Designing an antibody Fv against a glycine cleavage system H protein

The target is the glycine cleavage system H protein from Sedimenticola: MQLPDDRRYSPEHVWALVENNELVVGITDHAQSALGSVVSLDLPAKGQNICTSDICGTIESMKTASDLIAPLNARVVDINDSVEMDPEMINEDPYGEGWLLRLTEFDMEEYHKLLDAGSYQELIE

The starting Fv, numbered sequentially along each chain, is: VH: EVQLVQSGAEVKKPGASVKVSCKASGFPFLEYSMHWVRQRPGQGLEWIGWIVTSSGFAMFDPKFQGKARITVDASISTAYLELSRLRSDDTAVYYCSRSRLDYWGQGTLVTVSS VL: AVVMTQTPLSLPVTLGQPASISCKSSQSLLSSNGQAWLNWFQQRPGQSPKRLIYLVSNRDSGVPDRFSGSGSGTDFTLKISRVEAEDLGVYYCWQGTHFPDTFGQGTKLEIK

The two are predicted to dock like this:
């Protein structure tokens, strides 16, 4: 799967897409492939603030568990209920239906410090 | 040049409702959330809740759930706080504030007298 | 909900002297990058609150450099290196890490 160039990426394999003045967040195809079949999630609560580089959740697969690392400072607006019910959607469509969080109160200057697709591609190669 | 201008003072009787407005200017309204905070006479600040202006999704401190309602009218860059079933202890100055509480309106005094 | 406890509640000071206000949270606001959703506000008599410090230690534009914020975990401090007459008012801390957002009860800075 090619990296979408409409969004930005963290070194911790989290993508962030600006959409309708909100930020949609998920894990990359690289991360979901390394995890294998996802079986459960622990996501932050709506209304909670998260800080850059903090653990804000957990993603558990058949093989291992990984921390979800906040890509920037923001407030949680929504979580993907469909993915909580069917976690393998993260494996099947990591950049679309496998989204995890919607955020607000983020800073565009902080967003622009995230990696573009090209820079992220270099990181994972 | 960021400004939040609130509607004027209100005097209400117990049991009534009030709707306070907060008109924003000087920034892209739909890129910021809006918060509401109250301050009762001689007391500190109490967070009421916030709204995502782009979607209309709002959340409230549990003690205001069912009492407060927050809405927006994006066409005029305005947020609203509506309080229902007013009691005398709802007498307070009500403030609007932008994302991360960075800028504040001038406050609106709501007086509830029996 | 997270309780934010400020001390002292009343702080009489002499002009030109330093002042320090403590804010303690009932739960950790710890961030791995040294930031937390903790702000400081100043409310002068008859005025709206004004944000002074955000994310623990960042001064807002136009805030004099005599104001500084620090702390981590549960313990946070606002310092004024040299109190001026215009600093009179009430100071509040706020946390947004844990829903719902909560304020400290306020510290009234009084000039002796």
């Amino acid at each position: 799967m090619q990296l979408p160039d409409d969004r930005r990426y963290s070194p911790e394999h989290v993508w962030a897409l600006v959409e309708n003045n909100e930020l949609v967040v998920g894990i990359t195809d690289h991360a979901q492939s390394a995890l294998g079949s996802v079986v459960s999630l622990d996501l932050p609560a709506k209304g909670q603030n998260i800080c850059t580089s903090d653990i804000c959740g957990t993603i558990e697969s058949m093989k291992t568990a990984s921390d979800l690392i906040a890509p920037l400072n923001a407030r949680v607006v929504d979580i993907n209920d469909s993915v909580e019910m069917d976690p393998e959607m993260i494996n099947e469509d990591p950049y679309g239906e496998g989204w995890l969080l919607r955020l607000t109160e983020f800073d565009m200057e902080e967003y622009h410090k995230l990696l573009d697709a090209g820079s992220y591609q270099e990181l994972i190669e | 040049e960021v400004q939040l201008v609130q509607s004027g003072a209100e005097v209400k009787k117990p049991g009534a409702s009030v709707k306070v407005s907060c008109k924003a200017s000087g920034f892209p309204f739909l890129e910021y959330s809006m918060h509401w905070v109250r301050q009762r006479p001689g007391q500190g600040l109490e967070w009421i809740g916030w709204i995502v202006t782009s979607s209309g999704f709002a959340m409230f401190d549990p003690k205001f759930q069912g009492k407060a309602r927050i809405t927006v009218d994006a066409s005029i860059s305005t947020a609203y706080l509506e309080l229902s079933r007013l009691r005398s202890d709802d007498t307070a100055v009500y403030y609007c504030s932008r994302s991360r509480l960075d800028y504040w309106g001038q406050g609106t005094l709501v007086t509830v007298s029996s | 909900a997270v309780v934010m406890t400020q001390t002292p509640l009343s702080l009489p000071v002499t002009l030109g002297q330093p002042a320090s206000i403590s804010c303690k949270s009932s739960q950790s606001l710890l961030s791995s990058n040294g930031q937390a959703w903790l702000n400081w506000f100043q409310q002068r008599p008859g005025q709206s609150p004004k944000r002074l410090i955000y994310l623990v230690s960042n001064r807002d534009s136009g805030v004099p450099d005599r104001f500084s914020g620090s702390g981590s975990g549960t313990d946070f401090t606002l310092k004024i290196s040299r109190v001026e007459a215009e600093d009179l008012g009430v100071y509040y801390c706020w946390q947004g890490t844990h829903f719902p957002d909560t304020f400290g009860q306020g510290t009234k800075l009084e000039i002796k």

All structures here, and all gains, losses and ties, are computational estimates rather than measurements.

1. The binder with VH V52I and VL F99Y is predicted to be a far weaker hit than the running best, which is the starting design. VH Val52 packs against the target's Val77, and VL Phe99 against its Gly47. Adding a carbon and a hydroxyl looks conservative, yet no reliable complex emerges. One of these spots may have little spare room, though we can't tell which.

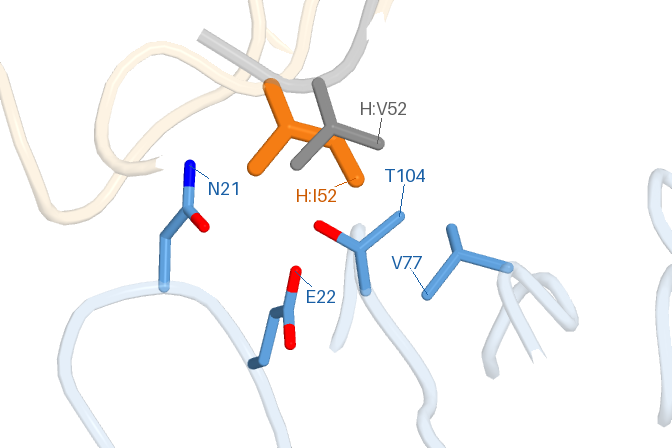
VH V52I near the target's Asn21, Glu22, Val77 and Thr104, with the old side chain gray, the new one orange and target residues blue. Here and below, any dashes link polar atoms that lie close in one sampled model; some don't hold up in repeat predictions, and the text doesn't count them.

2. In the mutant with VH L30S, E31H and W50D plus VL N33S, predicted binding drops sharply. Beforehand, VH Leu30 and Glu31 contact the target's Asn21, VH Trp50 lies against its Arg75 and Thr104, and VL Asn33 hydrogen-bonds to its Thr52 backbone. The variant cannot be placed with confidence. Trading a broad aromatic ring for a small acid is a plausible cause, but it is not tested alone.

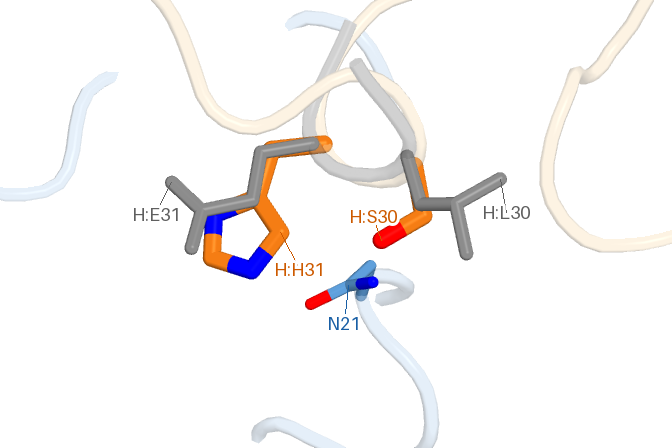
VH E31H and L30S beside the target's Asn21, overlaid on the earlier design's pose.

3. Carrying VH R100W, the modelled complex appears about as stable as the running best. The arginine hydrogen-bonds to the target's backbone at Asn73 and Glu105. Tryptophan keeps the Glu105 bond and packs against Glu105 and Phe106. Elsewhere, VH Ser55 gains a bond to the target's Glu22, while VH Glu31 leaves its Asn21. The trades seem to cancel, suggesting that positive charge is dispensable here. Arginine stays.

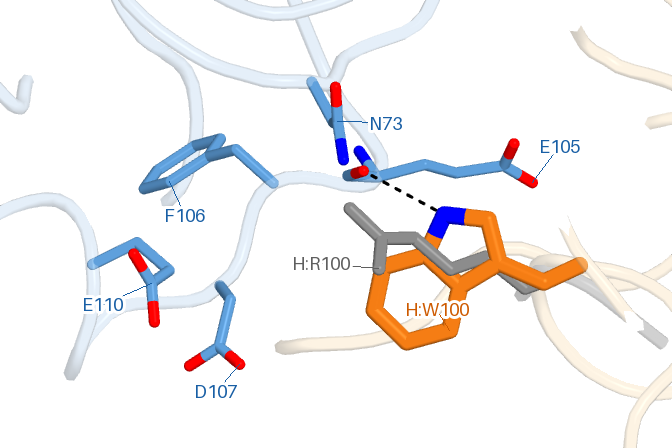
VH R100W with the target's Asn73, Glu105, Phe106, Asp107 and Glu110.

4. The binder with VL F99I is a weaker predicted hit than the running best. Isoleucine still touches the target's Gly47, but VH Met59 loses its contact with the target's Lys46. Glycine leaves the backbone exposed, and a flat ring probably covers it better than a branched side chain does. Phenylalanine is kept.

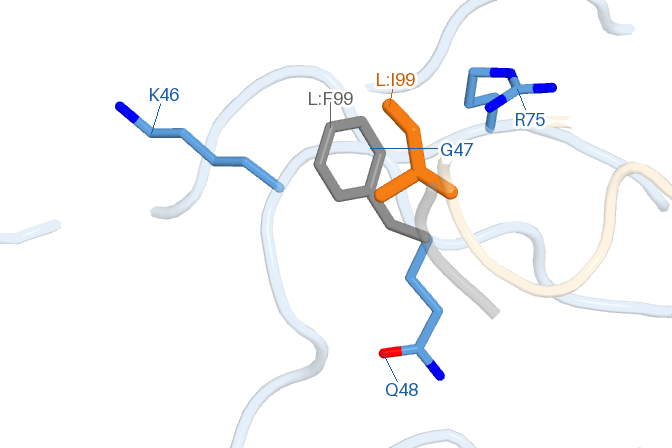
VL F99I beside the target's Lys46, Gly47, Gln48 and Arg75.

5. In the VL S31E mutant, predicted binding is roughly preserved. Serine rests on the target's Cys51, whereas glutamate lies against its Asp54, bringing two negative charges together. VL Ser32 loses a bond to the target's Ser53 backbone, and VH Glu31 loses contact with its Asn21. The new packing may offset these costs, but the change is not adopted.

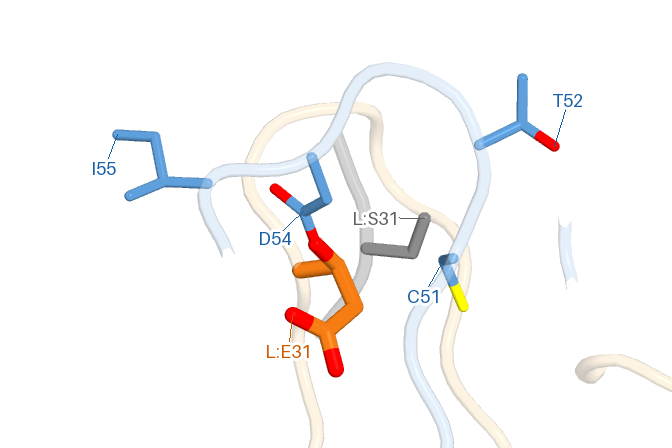
VL S31E with the target's Cys51, Thr52, Asp54 and Ile55.

6. Carrying VH E31M and S33L with VL L30A and S31T, the modelled complex appears far less stable than the running best. VH Ser33 hydrogen-bonds to the target's Glu105; leucine can only pack there and against neighboring Thr104. VH Met31 merely grazes the target's Asn21 region, VL Thr31 hardly reaches its Cys51, and VL position 30 has no lasting contact either way. VH Val52 also leaves the target's Val77. Although other binder residues gain contacts with Glu105, replacing a polar partner of that carboxylate with hydrocarbon may contribute to the drop.

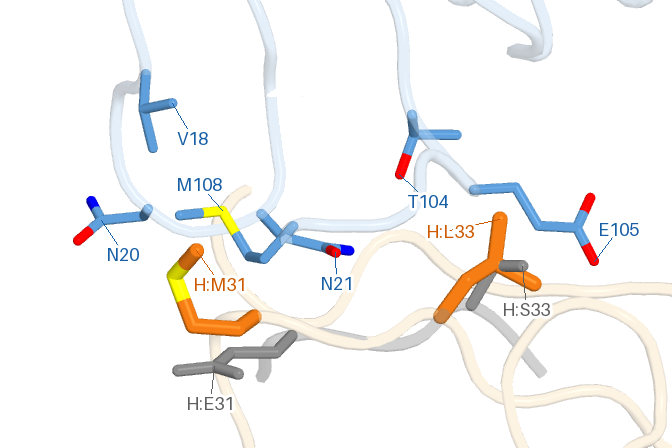
VH S33L and E31M with the target's Val18, Asn20, Asn21, Thr104, Glu105 and Met108.

7. The binder with VH E31P, S33T and H35R plus VL W37L is predicted to be a much weaker hit than the running best. These changes alter the VH Glu31 contact with the target's Asn21, and both VH Ser33 and His35, which hydrogen-bond to its Glu105. They also remove VL Trp37, which covers the target's Asn49, Asn73 and Ala74 and bonds to its Ile50 backbone. No dependable binding geometry results, so the blame can't be divided.

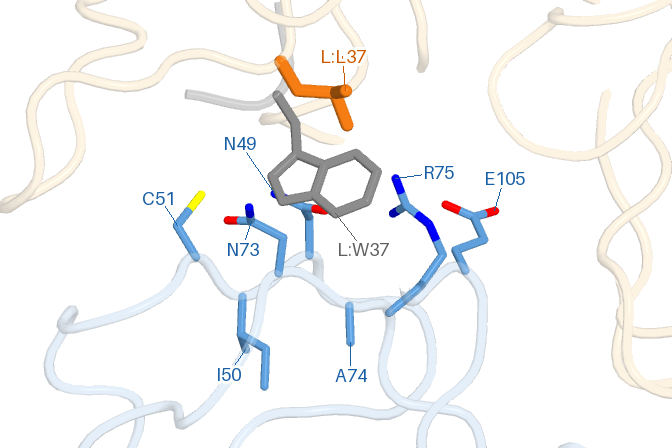
VL W37L with the target's Asn49, Ile50, Cys51, Asn73, Ala74, Arg75 and Glu105.

8. In the mutant with VH L30K and VL W94F, predicted binding is about unchanged. VH Leu30 bonds through its backbone to the target's Asn21, which the lysine only brushes. VL Trp94 skims the target's Asn49 and Arg75, and phenylalanine makes no consistent contact. Both positions look peripheral, and neither change is kept.

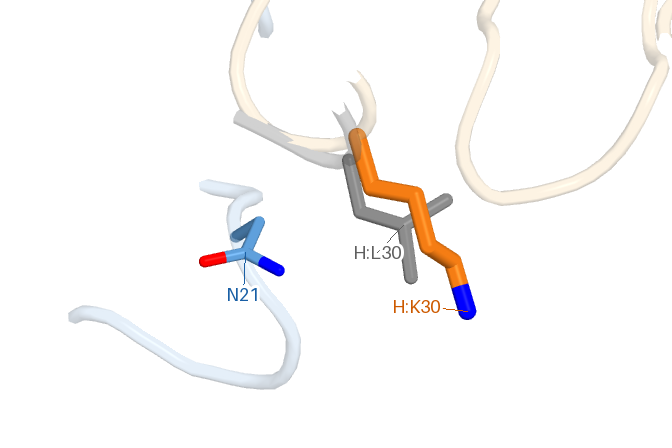
VH L30K next to the target's Asn21.

9. Carrying VH S54E, the modelled complex appears more stable than the running best. Serine hydrogen-bonds to the backbone of the target's Asn20. Glutamate packs against that residue and bonds to Asn21 next to it. The extra reach likely helps, and an asparagine amide is a good donor for a carboxylate. This becomes the running best.

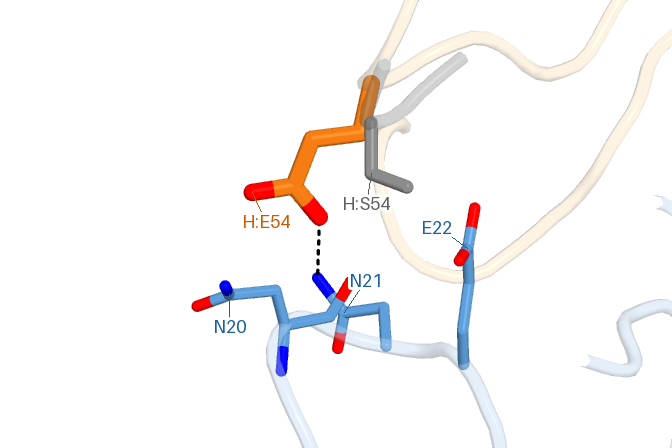
VH S54E with the target's Asn20, Asn21 and Glu22.

10. The binder with VH E31Y, V52P and E54S plus VL Q35N is a stronger predicted hit than the running best. Where VH Glu31 touches only the target's Asn21, tyrosine bonds to it and also packs against Val18, Phe106 and Met108, a hydrophobic patch suited to an aromatic ring. VH Pro52 keeps the target's Val77 and adds Thr104. VH Ser54 returns, now bonding to the target's Glu22, so the best residue here may depend on its neighbors. VL Asn35 trades glutamine's bond to the target's Asn73 for packing on its Cys51.

Nearby, VL Ser31 gains a bond to the target's Asp54, while VH Phe57 leaves its Val77, VL Trp37 loses the Ile50 bond, and VH Arg100 loses a salt bridge to its Glu110. The tyrosine is an attractive explanation, but no change is isolated. All four carry forward.

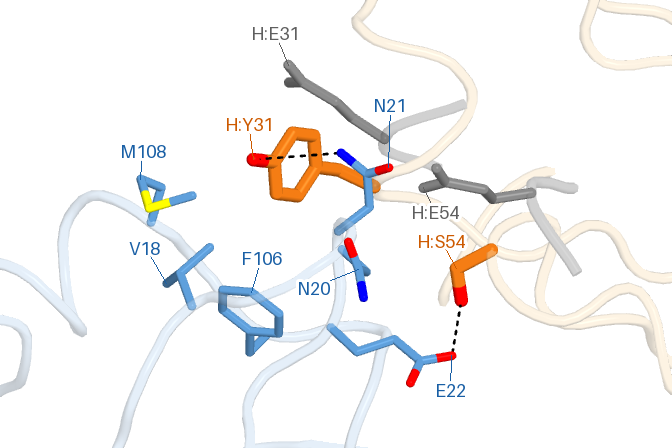
VH E31Y and E54S with the target's Val18, Asn20, Asn21, Glu22, Phe106 and Met108.

11. In the mutant with VH R100K and VL S31M, predicted binding is enhanced. VH Lys100 gives up arginine's bond to the target's Asn73 and concentrates on its Glu105, with packing and backbone hydrogen bonds. VL Met31 swaps serine's bond to the target's Asp54 for packing across Cys51 and Asp54, and VL Asn33 loses a backbone bond to that aspartate. Flexible side chains may fit these loops more closely, though the credit is shared. Both changes join the running best.

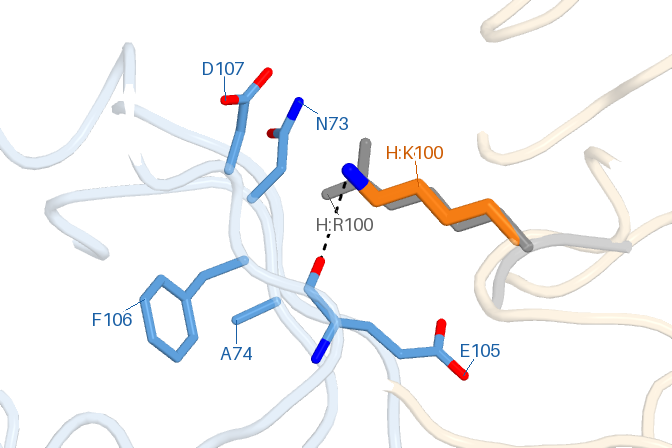
VH R100K with the target's Asn73, Ala74, Glu105, Phe106 and Asp107.

12. Carrying VH H35F and S54N with VL N33Q and G96Y, the complex is predicted to be far less stable than the running best. All four original residues form hydrogen bonds to the target: VH His35 to Glu105, VH Ser54 to Glu22, VL Asn33 to Thr52 and VL Gly96 to Asn49. The variant has no trustworthy placement. Phenylalanine cannot replace histidine's bond, and tyrosine may crowd the close backbone approach that glycine allows.

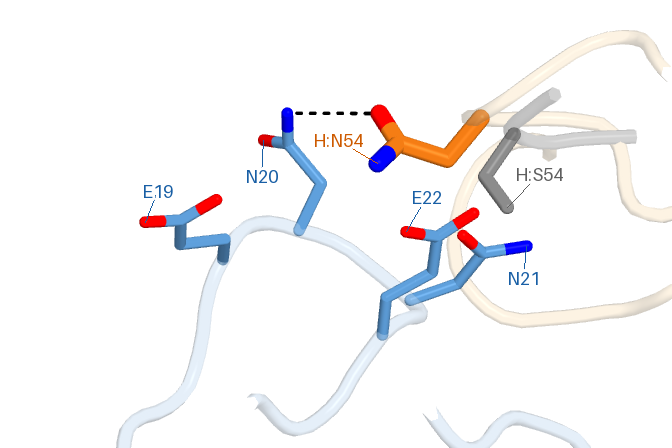
VH S54N with the target's Glu19, Asn20, Asn21 and Glu22.

13. The binder with VH P52V and VL M31L, W37F and N58K is a far weaker predicted hit than the running best. VH Val52 and VL Leu31 keep their predecessors' partners, and VL position 58 stays off the interface. VL Phe37 still covers the target's Asn49, Ile50 and Cys51 but misses its Asn73. VH Ser54 loses packing on the target's Asn21 and Glu22, while VH Phe57 picks up its Lys46. The smaller ring may matter, but these modest shifts don't fully explain so large a drop.

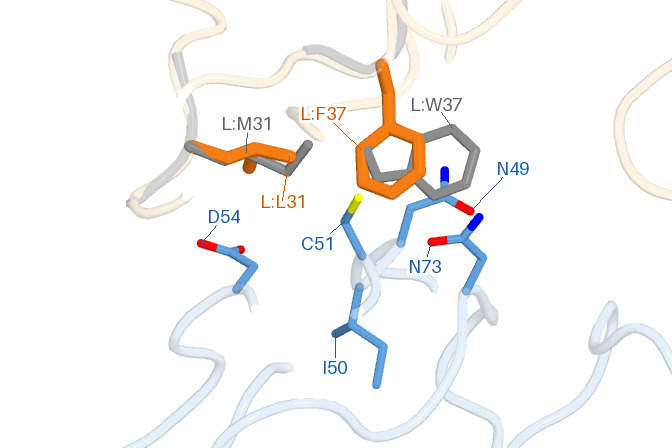
VL W37F and M31L with the target's Asn49, Ile50, Cys51, Asp54 and Asn73.

14. In the mutant with VH Y31G and VL M31Y, W37F and D101Q, predicted binding is greatly diminished. Glycine removes the ring covering the target's Val18, Phe106 and Met108, and neutral glutamine cannot keep the VL Asp101 salt bridge to its Arg75. The other two changes reshape the packing around the target's Cys51. With no convincing complex to inspect, any of these could contribute.

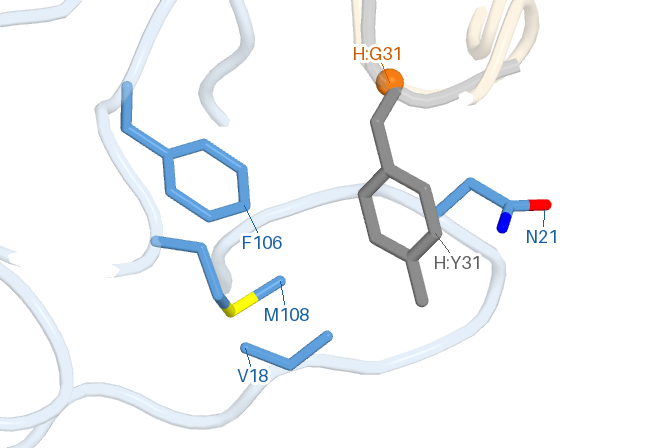
VH Y31G with the target's Val18, Asn21, Phe106 and Met108, overlaid on the earlier design's pose.

15. Carrying VH Y31N and W50G with VL M31E and S32I, the complex is predicted to be much less stable than the running best, and its geometry is uncertain. The VH changes strip rings from the target's Phe106 patch and its Gly47, Arg75 and Thr104 surface. VL Ser32, which hydrogen-bonds to the target's Asp54 and Ile55, loses its hydroxyl. Glutamate at VL 31 is tolerated in trial 5, so the other changes are likelier suspects, although the background now differs.

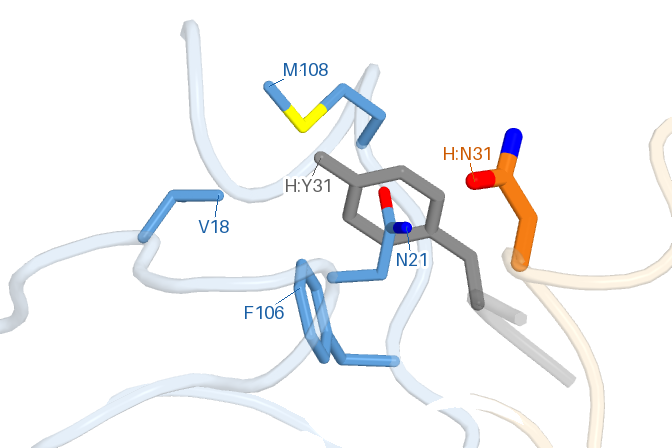
VH Y31N with the target's Val18, Asn21, Phe106 and Met108.

The overall best is the design from trial 11, which carries VH E31Y, V52P and R100K with VL S31M and Q35N. It has a confidently modelled interface and is predicted to bind far better than the start.

Its sequence is: VH: EVQLVQSGAEVKKPGASVKVSCKASGFPFLYYSMHWVRQRPGQGLEWIGWIPTSSGFAMFDPKFQGKARITVDASISTAYLELSRLRSDDTAVYYCSRSKLDYWGQGTLVTVSS VL: AVVMTQTPLSLPVTLGQPASISCKSSQSLLMSNGNAWLNWFQQRPGQSPKRLIYLVSNRDSGVPDRFSGSGSGTDFTLKISRVEAEDLGVYYCWQGTHFPDTFGQGTKLEIK

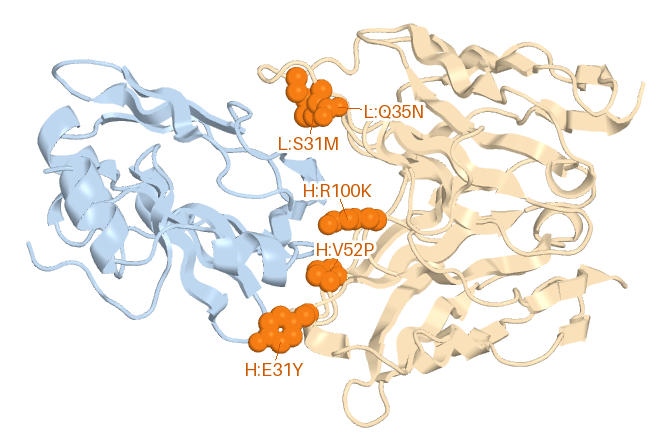
The final complex, with the target pale blue, the binder pale orange and side chains that differ from the start as orange spheres.

For this target, the predictions favor broad aromatic contacts: VH Tyr31 on the target's Val18, Phe106 and Met108, VH Trp50 on its Arg75 and Thr104, VL Trp37 on its Asn49 to Cys51 stretch and Asn73, and VL Phe99 on its Gly47. Compact VH Pro52 covers the target's Val77, and flexible VL Met31 lies across its Cys51 and Asp54.

They also favor polar partners for the target's charges: VH Ser33, His35 and Lys100 around Glu105, VH Ser54 at Glu22, VL Ser32 and Asn33 along the Asp54 loop, and VL Asp101 opposite Arg75. VL Gly96 lets the binder backbone reach the target's Asn49.

The predictions argue against shrinking those aromatics, enlarging that glycine, or replacing the serine and histidine partners of the target's acids with hydrophobic residues. Apart from VL F99I, these warnings rest on combined changes, so they are less certain for any single position.